The target is Glutaredoxin 2 from Deinococcus.

Target sequence: MTAAPTLTLYTRAGCHLCEDAEATLTRLGVPYTPVDVTGHADLEARYGWDVPVLARGDQVLLKGVLSAARITAKLRVHRLT

Starting binder: HLKLSEKEIEEIVNEILDIIYEILKIIFKRLFKENGIDDPQLVNDIIAYIINIMEEILLEILRREFL

Co-folded model of the target and the binder:
């Protein structure tokens, strides 16, 4: 028995790809917490170039292009669905 | 005579695209720096365009060959 995973979507304001990723995650019914990397030096260093970044804790699952098919397949592989 | 399920094909495509994304990022960051272009959003848009096209092509090829 494992606890439900917590997914984070690292984003930036004005990021069209981030808006698309949020819309896709919402459409798929995938729960996630959006986190804006702006003003957080460690998050900007880790994720700022790659936003949107879908992650579970320290594990990056997808970055850049988060199509519905890619999200679904990646969550299946990591048993997060 | 190798056969793959739809799910396996999707997983393989994801693994390939993860690698290609990192390669494209290195190439385009270097290209833009060398040409004095500082526009990370444009780099990300170009990479996204390429990745979307490659996803369609890779799925088509692998489904045709292995499904």
């Amino acid at each position: 028995m494992t606890a439900a995973p917590t997914l984070t979507l690292y984003t930036r304001a004005g990021c069209h790809l981030c808006e698309d990723a949020e819309a896709t995650l919402t459409r798929l019914g995938v729960p996630y917490t959006p986190v804006d990397v702006t003003g957080h030096a460690d998050l900007e260093a880790r994720y700022g170039w790659d936003v949107p970044v879908l992650a579970r804790g320290d594990q990056v699952l997808l970055k850049g292009v988060l199509s519905a098919a890619r999200i679904t397949a990646k969550l299946r592989v990591h048993r997060l669905t | 005579h190798l056969k793959l399920s739809e799910k396996e094909i999707e997983e393989i495509v994801n693994e390939i695209l993860d690698i290609i994304y990192e390669i494209l990022k290195i190439i385009f960051k270097r290209l833009f720096k060398e040409n004095g272009i500082d526009d990370p959003q444009l780099v990300n848009d170009i990479i996204a365009y390429i990745i979307n096209i490659m996803e369609e092509i890779l799925l088509e090829i692998l489904r045709r060959e292995f499904l």

All structures and binding effects described here are computed predictions, not measurements.

Does Lys7→Tyr with Glu11→Asn improve binding? In the starting binder, the first baseline, Lys7 rests against the like-charged target Arg76, while Glu11 salt-bridges that arginine and touches target Val77.

Result: No, the prediction is roughly neutral, and the baseline stays. Tyr7 still meets the arginine and Asn11 the valine. Losing a repulsion may offset losing an attraction.

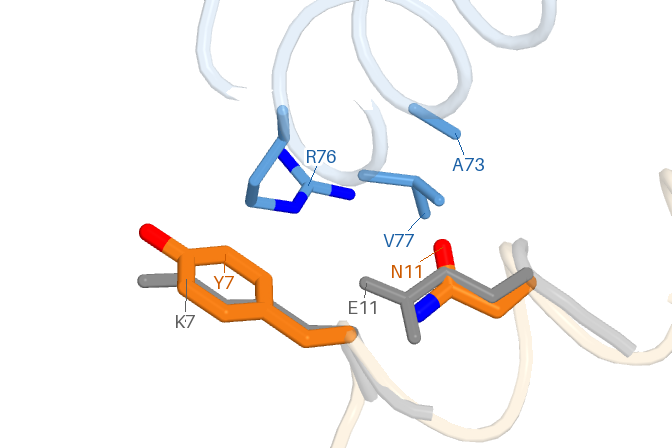
Lys7→Tyr and Glu11→Asn near target Arg76 and Val77, with old side chains gray, new ones orange and target residues blue. Dashes in these pictures mark polar contacts in a single prediction; only those that persist from model to model count as bonds in the text.

Are Asp18→Tyr, Tyr21→Gln and Glu22→Lys cause for concern? Asp18 salt-bridges target Arg70 and Lys74, Tyr21 hydrogen-bonds to target Asp50, and Glu22 pairs with target Lys63.

Result: Yes, predicted binding is far worse. No reliable bound arrangement emerges, plausibly because acids facing a positive surface are removed.

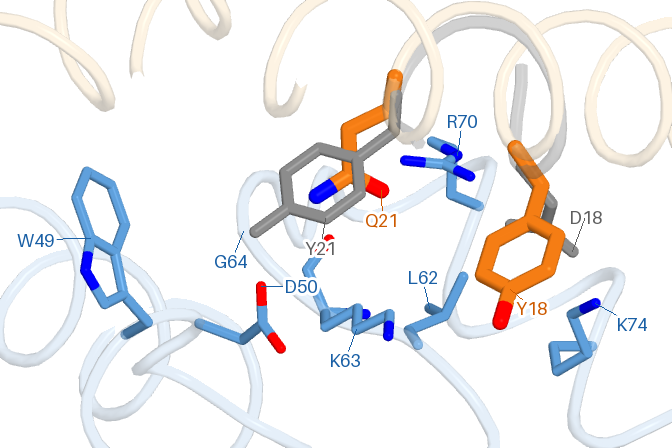
Asp18→Tyr and Tyr21→Gln overlaid on the baseline pose, near target Asp50, Arg70 and Lys74.

Is the Glu11→Asp, Gln41→Asn, Glu55→Asn mutant stronger than the baseline? Glu11 meets target Arg76 and Val77, Gln41 grazes target Cys15, and Glu55 hydrogen-bonds to target Ser67 and touches Arg70.

Result: No, it is modelled as far weaker. Asp11 keeps the salt bridge and Asn41 bonds to the target's Gly14 backbone, but Asn55 loses steady contact, a possible cause.

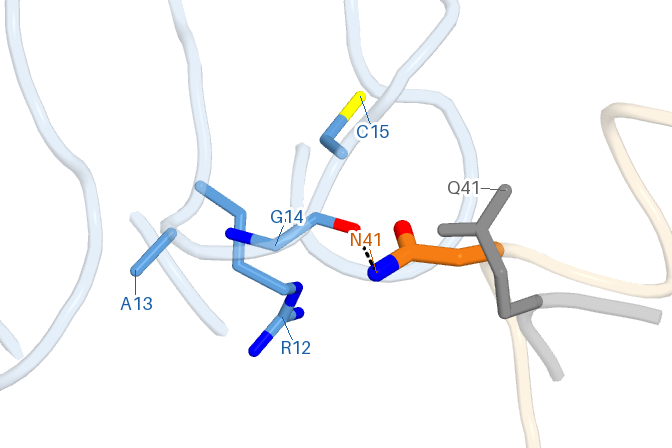
Gln41→Asn beside target Gly14 and Cys15.

Does Glu6→Asp with Lys29→Arg improve binding? Glu6 has no lasting target contact, and Lys29 lies against target Trp49.

Result: No, predicted binding is about the same. Arg29 also rests on the tryptophan, suggesting that either long side chain can cover its ring.

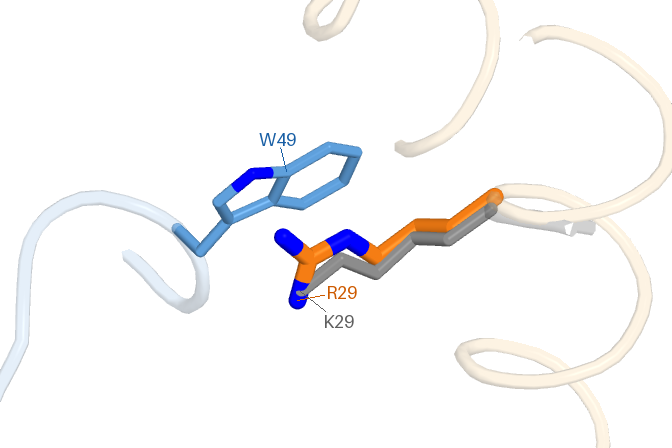
Lys29→Arg against target Trp49.

Should Glu11→Ile with Ala48→Trp worry us? Glu11 pairs with target Arg76, and Ala48 sits against target Leu17.

Result: Yes, binding is predicted to worsen greatly. Trp48 reaches target His16, Leu17 and Asp20, but the binder shifts, and its positions 7, 10 and 11 let go of target Arg76. The large ring may lever it out of place.

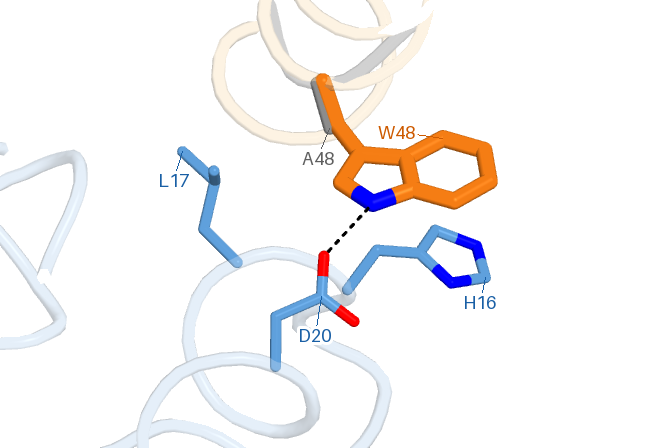
Ala48→Trp near target His16, Leu17 and Asp20, with the old binder overlaid on the new pose.

Is the Gln41→Ile, Ala48→Phe mutant a stronger binder? Gln41 only brushes target Cys15, while Ala48 touches target Leu17.

Result: No, it is computed to be far weaker and cannot be placed with confidence. Bulk at position 48 is again a suspect, though not tested alone.

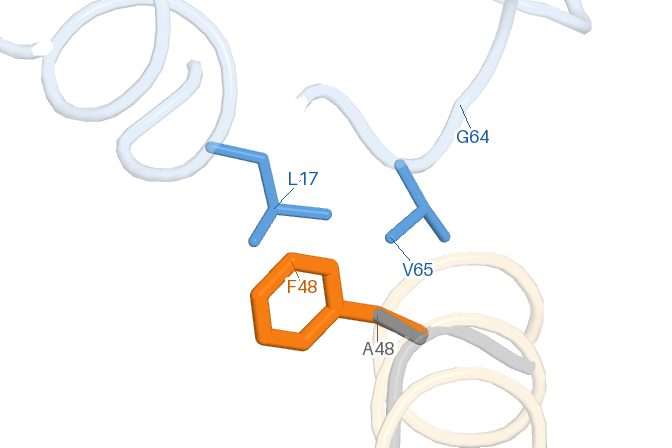
Ala48→Phe near target Leu17, Gly64 and Val65.

Does Asn52→Leu with Glu55→Arg improve binding? Asn52 skims target Val65, and Glu55 engages target Ser67 and Arg70.

Result: No, it makes predicted binding much worse. The pose is uncertain, but Arg55 could repel the target's arginine.

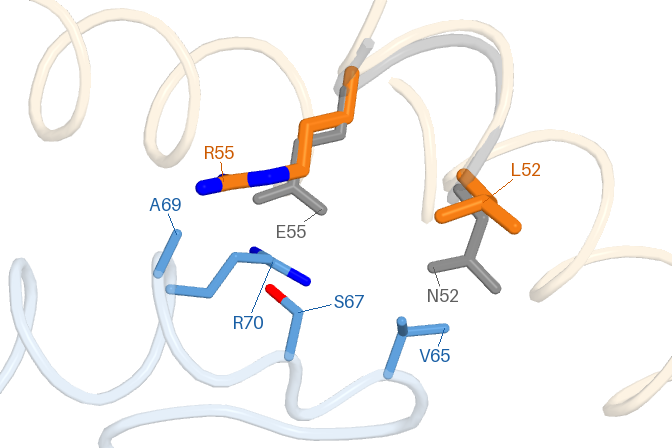
Asn52→Leu and Glu55→Arg overlaid on the baseline pose, near target Val65, Ser67 and Arg70.

Is there reason to worry about Asp18→Pro with Lys25→Ala? Asp18 bridges to target Arg70 and Lys74, and Lys25 to target Asp50.

Result: Yes, modelled binding falls steeply. The binder shifts and those bridges vanish, leaving Pro18 against target Val65 and Arg70 and Ala25 without a partner. Proline probably also distorts the first helix.

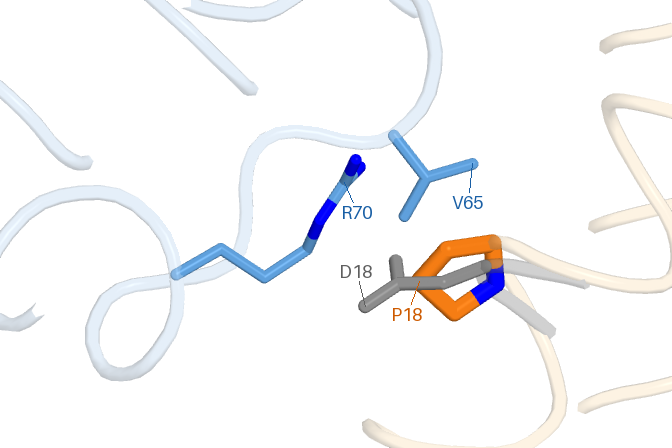
Asp18→Pro near target Val65 and Arg70, with the old binder overlaid on the new pose.

Is the Glu11→Arg, Asp18→Ala, Glu55→Arg mutant stronger than the baseline? The original acids face target Arg76, Lys74 and Arg70.

Result: No, it is predicted to be far weaker, with no dependable pose. Trading negative charge for positive likely sets the binder against this basic patch.

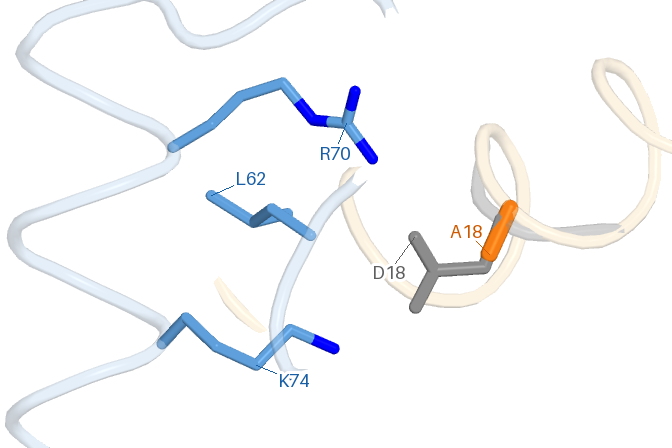
Asp18→Ala overlaid on the baseline pose, near target Arg70 and Lys74.

Does Lys7→Asp with Asn44→Gln improve binding? Lys7 lies against target Arg76, and Asn44 hydrogen-bonds to the backbone of target Trp49.

Result: Yes, predicted binding improves, and this mutant becomes the baseline. Asp7 turns a repulsion into a salt bridge. The longer Gln44 bonds to the backbones of target Trp49 and Val51 and leans on the tryptophan. Either swap, or both, may be responsible.

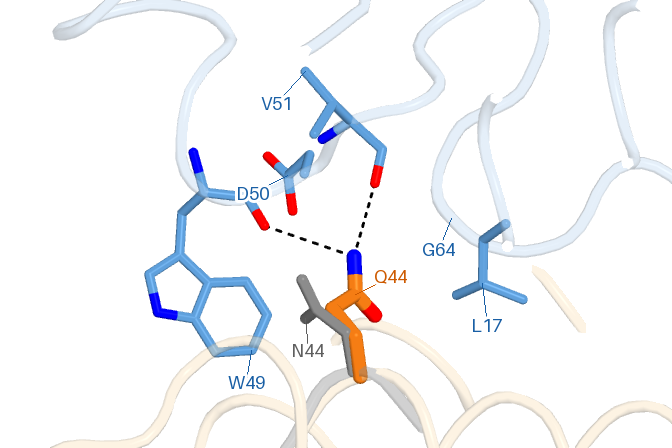
Asn44→Gln beside target Trp49 and Val51.

Are Asp18→Asn and Tyr21→Phe cause for concern? Asp18 pairs with target Arg70 and Lys74, while Tyr21 bonds to target Asp50 and covers Lys63 and Gly64.

Result: Yes, computed binding is far worse, and no trustworthy pose is found. Shapes hardly change, so the acid's charge, the tyrosine's hydroxyl or both appear important.

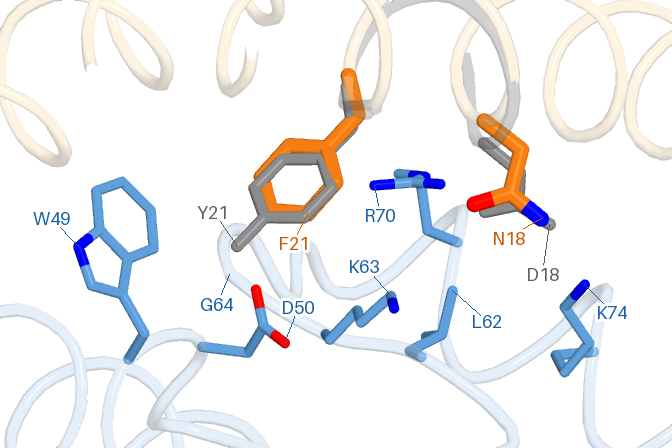
Asp18→Asn and Tyr21→Phe overlaid on the baseline pose, near target Asp50, Arg70 and Lys74.

Is the Asp7→Glu, Lys25→Thr mutant a stronger binder? Asp7 salt-bridges target Arg76, and Lys25 pairs with target Asp50 and touches Trp49.

Result: No, it is predicted to be weaker. Glu7 touches the arginine without bridging, and Thr25 makes no steady contact. Both salt bridges may depend on side-chain reach as well as charge.

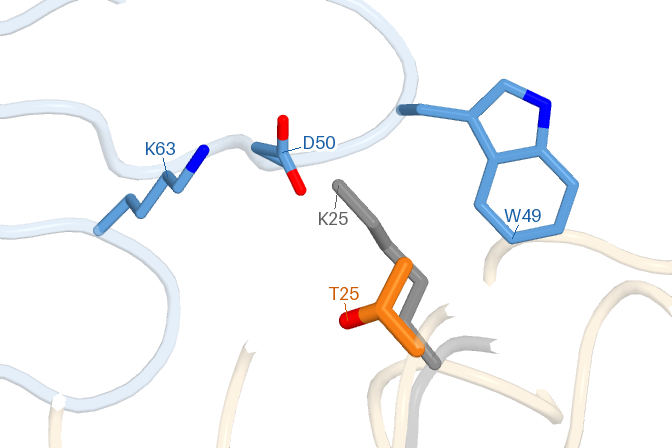
Lys25→Thr near target Trp49, Asp50 and Lys63.

Does Lys29→Arg with Asp45→Asn improve binding? Lys29 rests on target Trp49, and in this baseline Asp45 hydrogen-bonds to target His16.

Result: No, it is modelled as roughly neutral. Arg29 keeps the ring contact, while Asn45 merely grazes target Leu17, so the histidine bond seems dispensable.

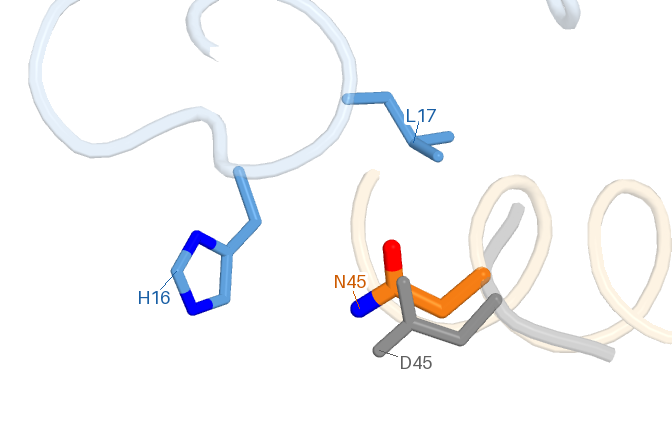
Asp45→Asn near target His16 and Leu17.

Should Pro40→Phe, Asp45→Tyr and Ile51→Trp worry us? The original residues touch target Trp49, His16 and Val65, respectively.

Result: Yes, binding is predicted to worsen sharply. With no credible pose, contacts cannot explain why, though the added rings may crowd the second helix off the target.

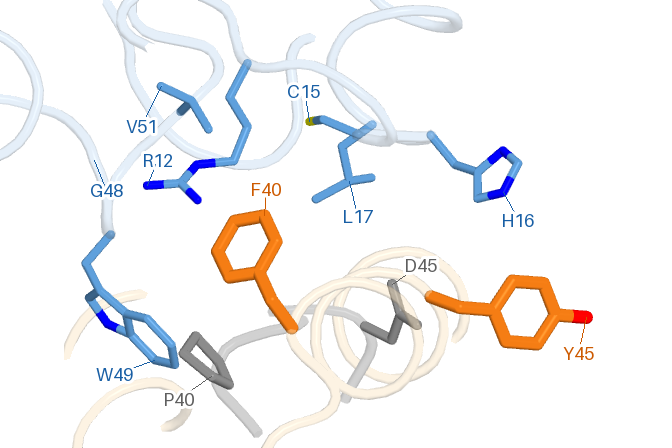
Pro40→Phe and Asp45→Tyr near target His16 and Trp49.

Is the Asn14→Asp, Ile26→Val, Lys29→Arg mutant stronger than the baseline? Asn14 hydrogen-bonds to target Arg70, Ile26 has no regular target partner, and Lys29 touches target Trp49.

Result: Yes, it is predicted to be stronger, and all three swaps enter the baseline. Asp14 salt-bridges target Arg70 and Lys74, while Val26 and Arg29 behave like their predecessors. The added charge is a plausible reason, though no mutant isolates it.

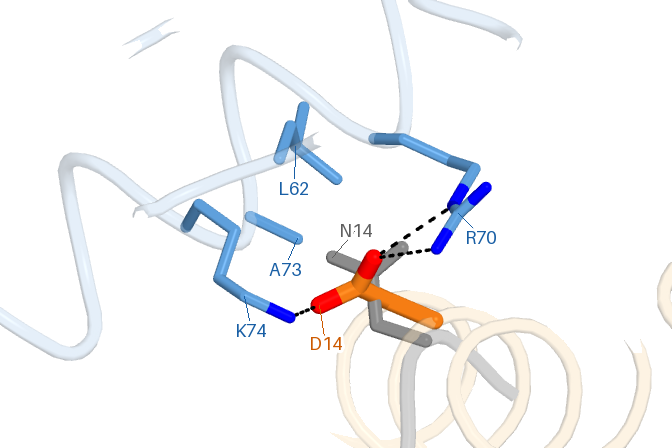
Asn14→Asp beside target Arg70 and Lys74.

Do Glu10→Tyr, Glu11→Ile and Ala48→Met improve binding? Both glutamates pair with target Arg76, and Ala48 meets target Leu17.

Result: No, they make predicted binding far worse and leave the pose unresolved. Lost salt bridges and crowding at position 48 could each contribute.

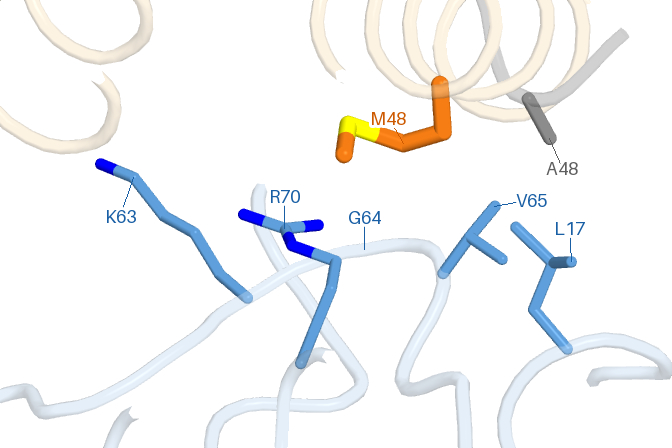
Ala48→Met near target Leu17 and Val65.

Is there reason to worry about Glu10→Lys, Glu15→Ala and Asp45→Asn? Glu10 bridges to target Arg76, Glu15 lacks steady target contact, and Asp45 bonds to target His16.

Result: No, predicted binding seems unchanged, and the baseline stays. Lys10 touches target Ala69, and Asn45 brushes target Leu17. Binder Glu11 and Asp14 gain contact with target Ala73, perhaps offsetting losses that include Gln44's hold on target Trp49.

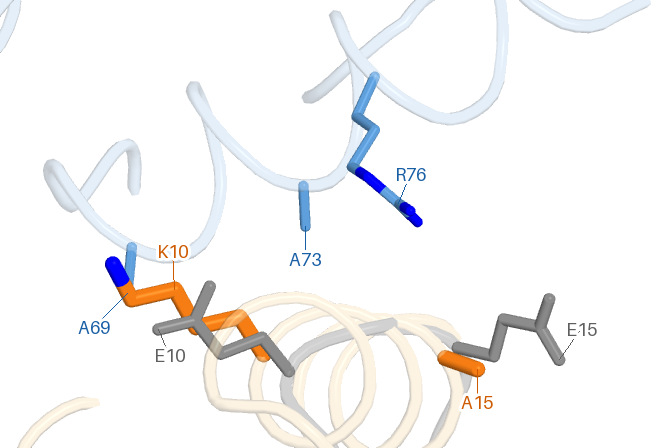
Glu10→Lys and Glu15→Ala with target Ala69, Ala73 and Arg76.

Is the Asp14→Lys, Arg29→Ile, Gln44→Tyr mutant a stronger binder? Asp14 pairs with target Arg70 and Lys74, Arg29 touches target Trp49, and Gln44 bonds to the target backbone at Trp49 and Val51.

Result: No, it is computed to be far weaker, with no convincing placement. Charge reversal at 14 and lost backbone bonds at 44 are possible causes.

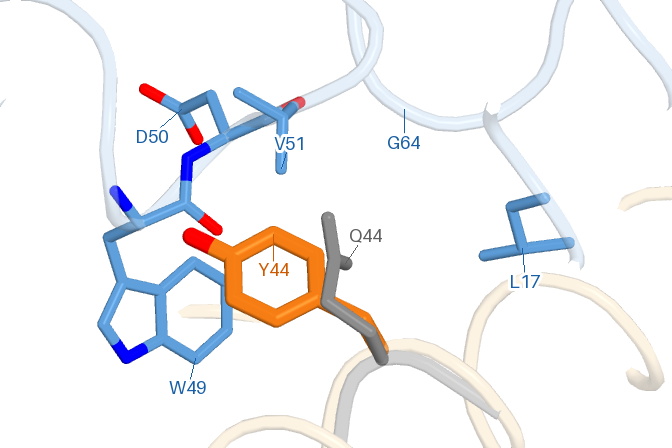
Gln44→Tyr overlaid on the baseline pose, near target Trp49 and Val51.

The best design carries Lys7→Asp, Asn14→Asp, Ile26→Val, Lys29→Arg and Asn44→Gln. Its interface is confidently modelled, and it is predicted to bind far better than the start.

Final binder: HLKLSEDEIEEIVDEILDIIYEILKVIFRRLFKENGIDDPQLVQDIIAYIINIMEEILLEILRREFL

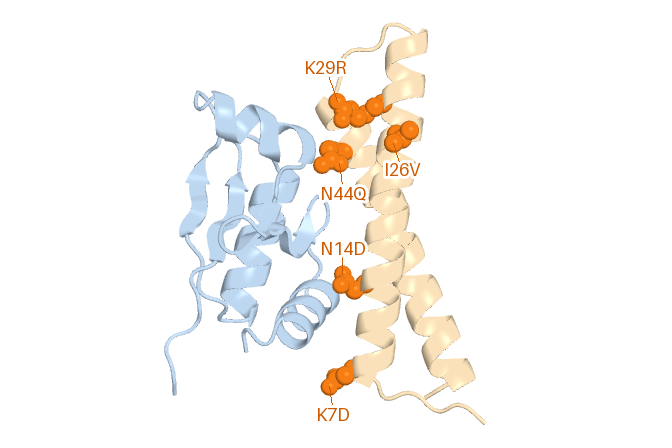
The final complex, with the target pale blue, the binder pale orange and side chains changed from the start as orange spheres.

The predictions favor an acidic first helix facing target Arg70, Lys74 and Arg76, with aspartates at binder positions 7, 14 and 18. Binder Glu10 and Glu11 add salt bridges, though each is replaced in a neutral mutant. Further along, the favored binder keeps Tyr21 and Lys25 for target Asp50, Glu22 for target Lys63, and lysine or arginine at 29 for target Trp49.

On the binder's second helix, they favor glutamine at 44 to reach the target backbone, small Ala48 against target Leu17, hydrophobic Ile51 against target Val65, and Glu55 by target Ser67 and Arg70. They disfavor replacing Asp18, positive charge at 14 or 55, and added bulk at 48 or across 40, 45 and 51. Because every mutant combines swaps, these single-position preferences remain inferences.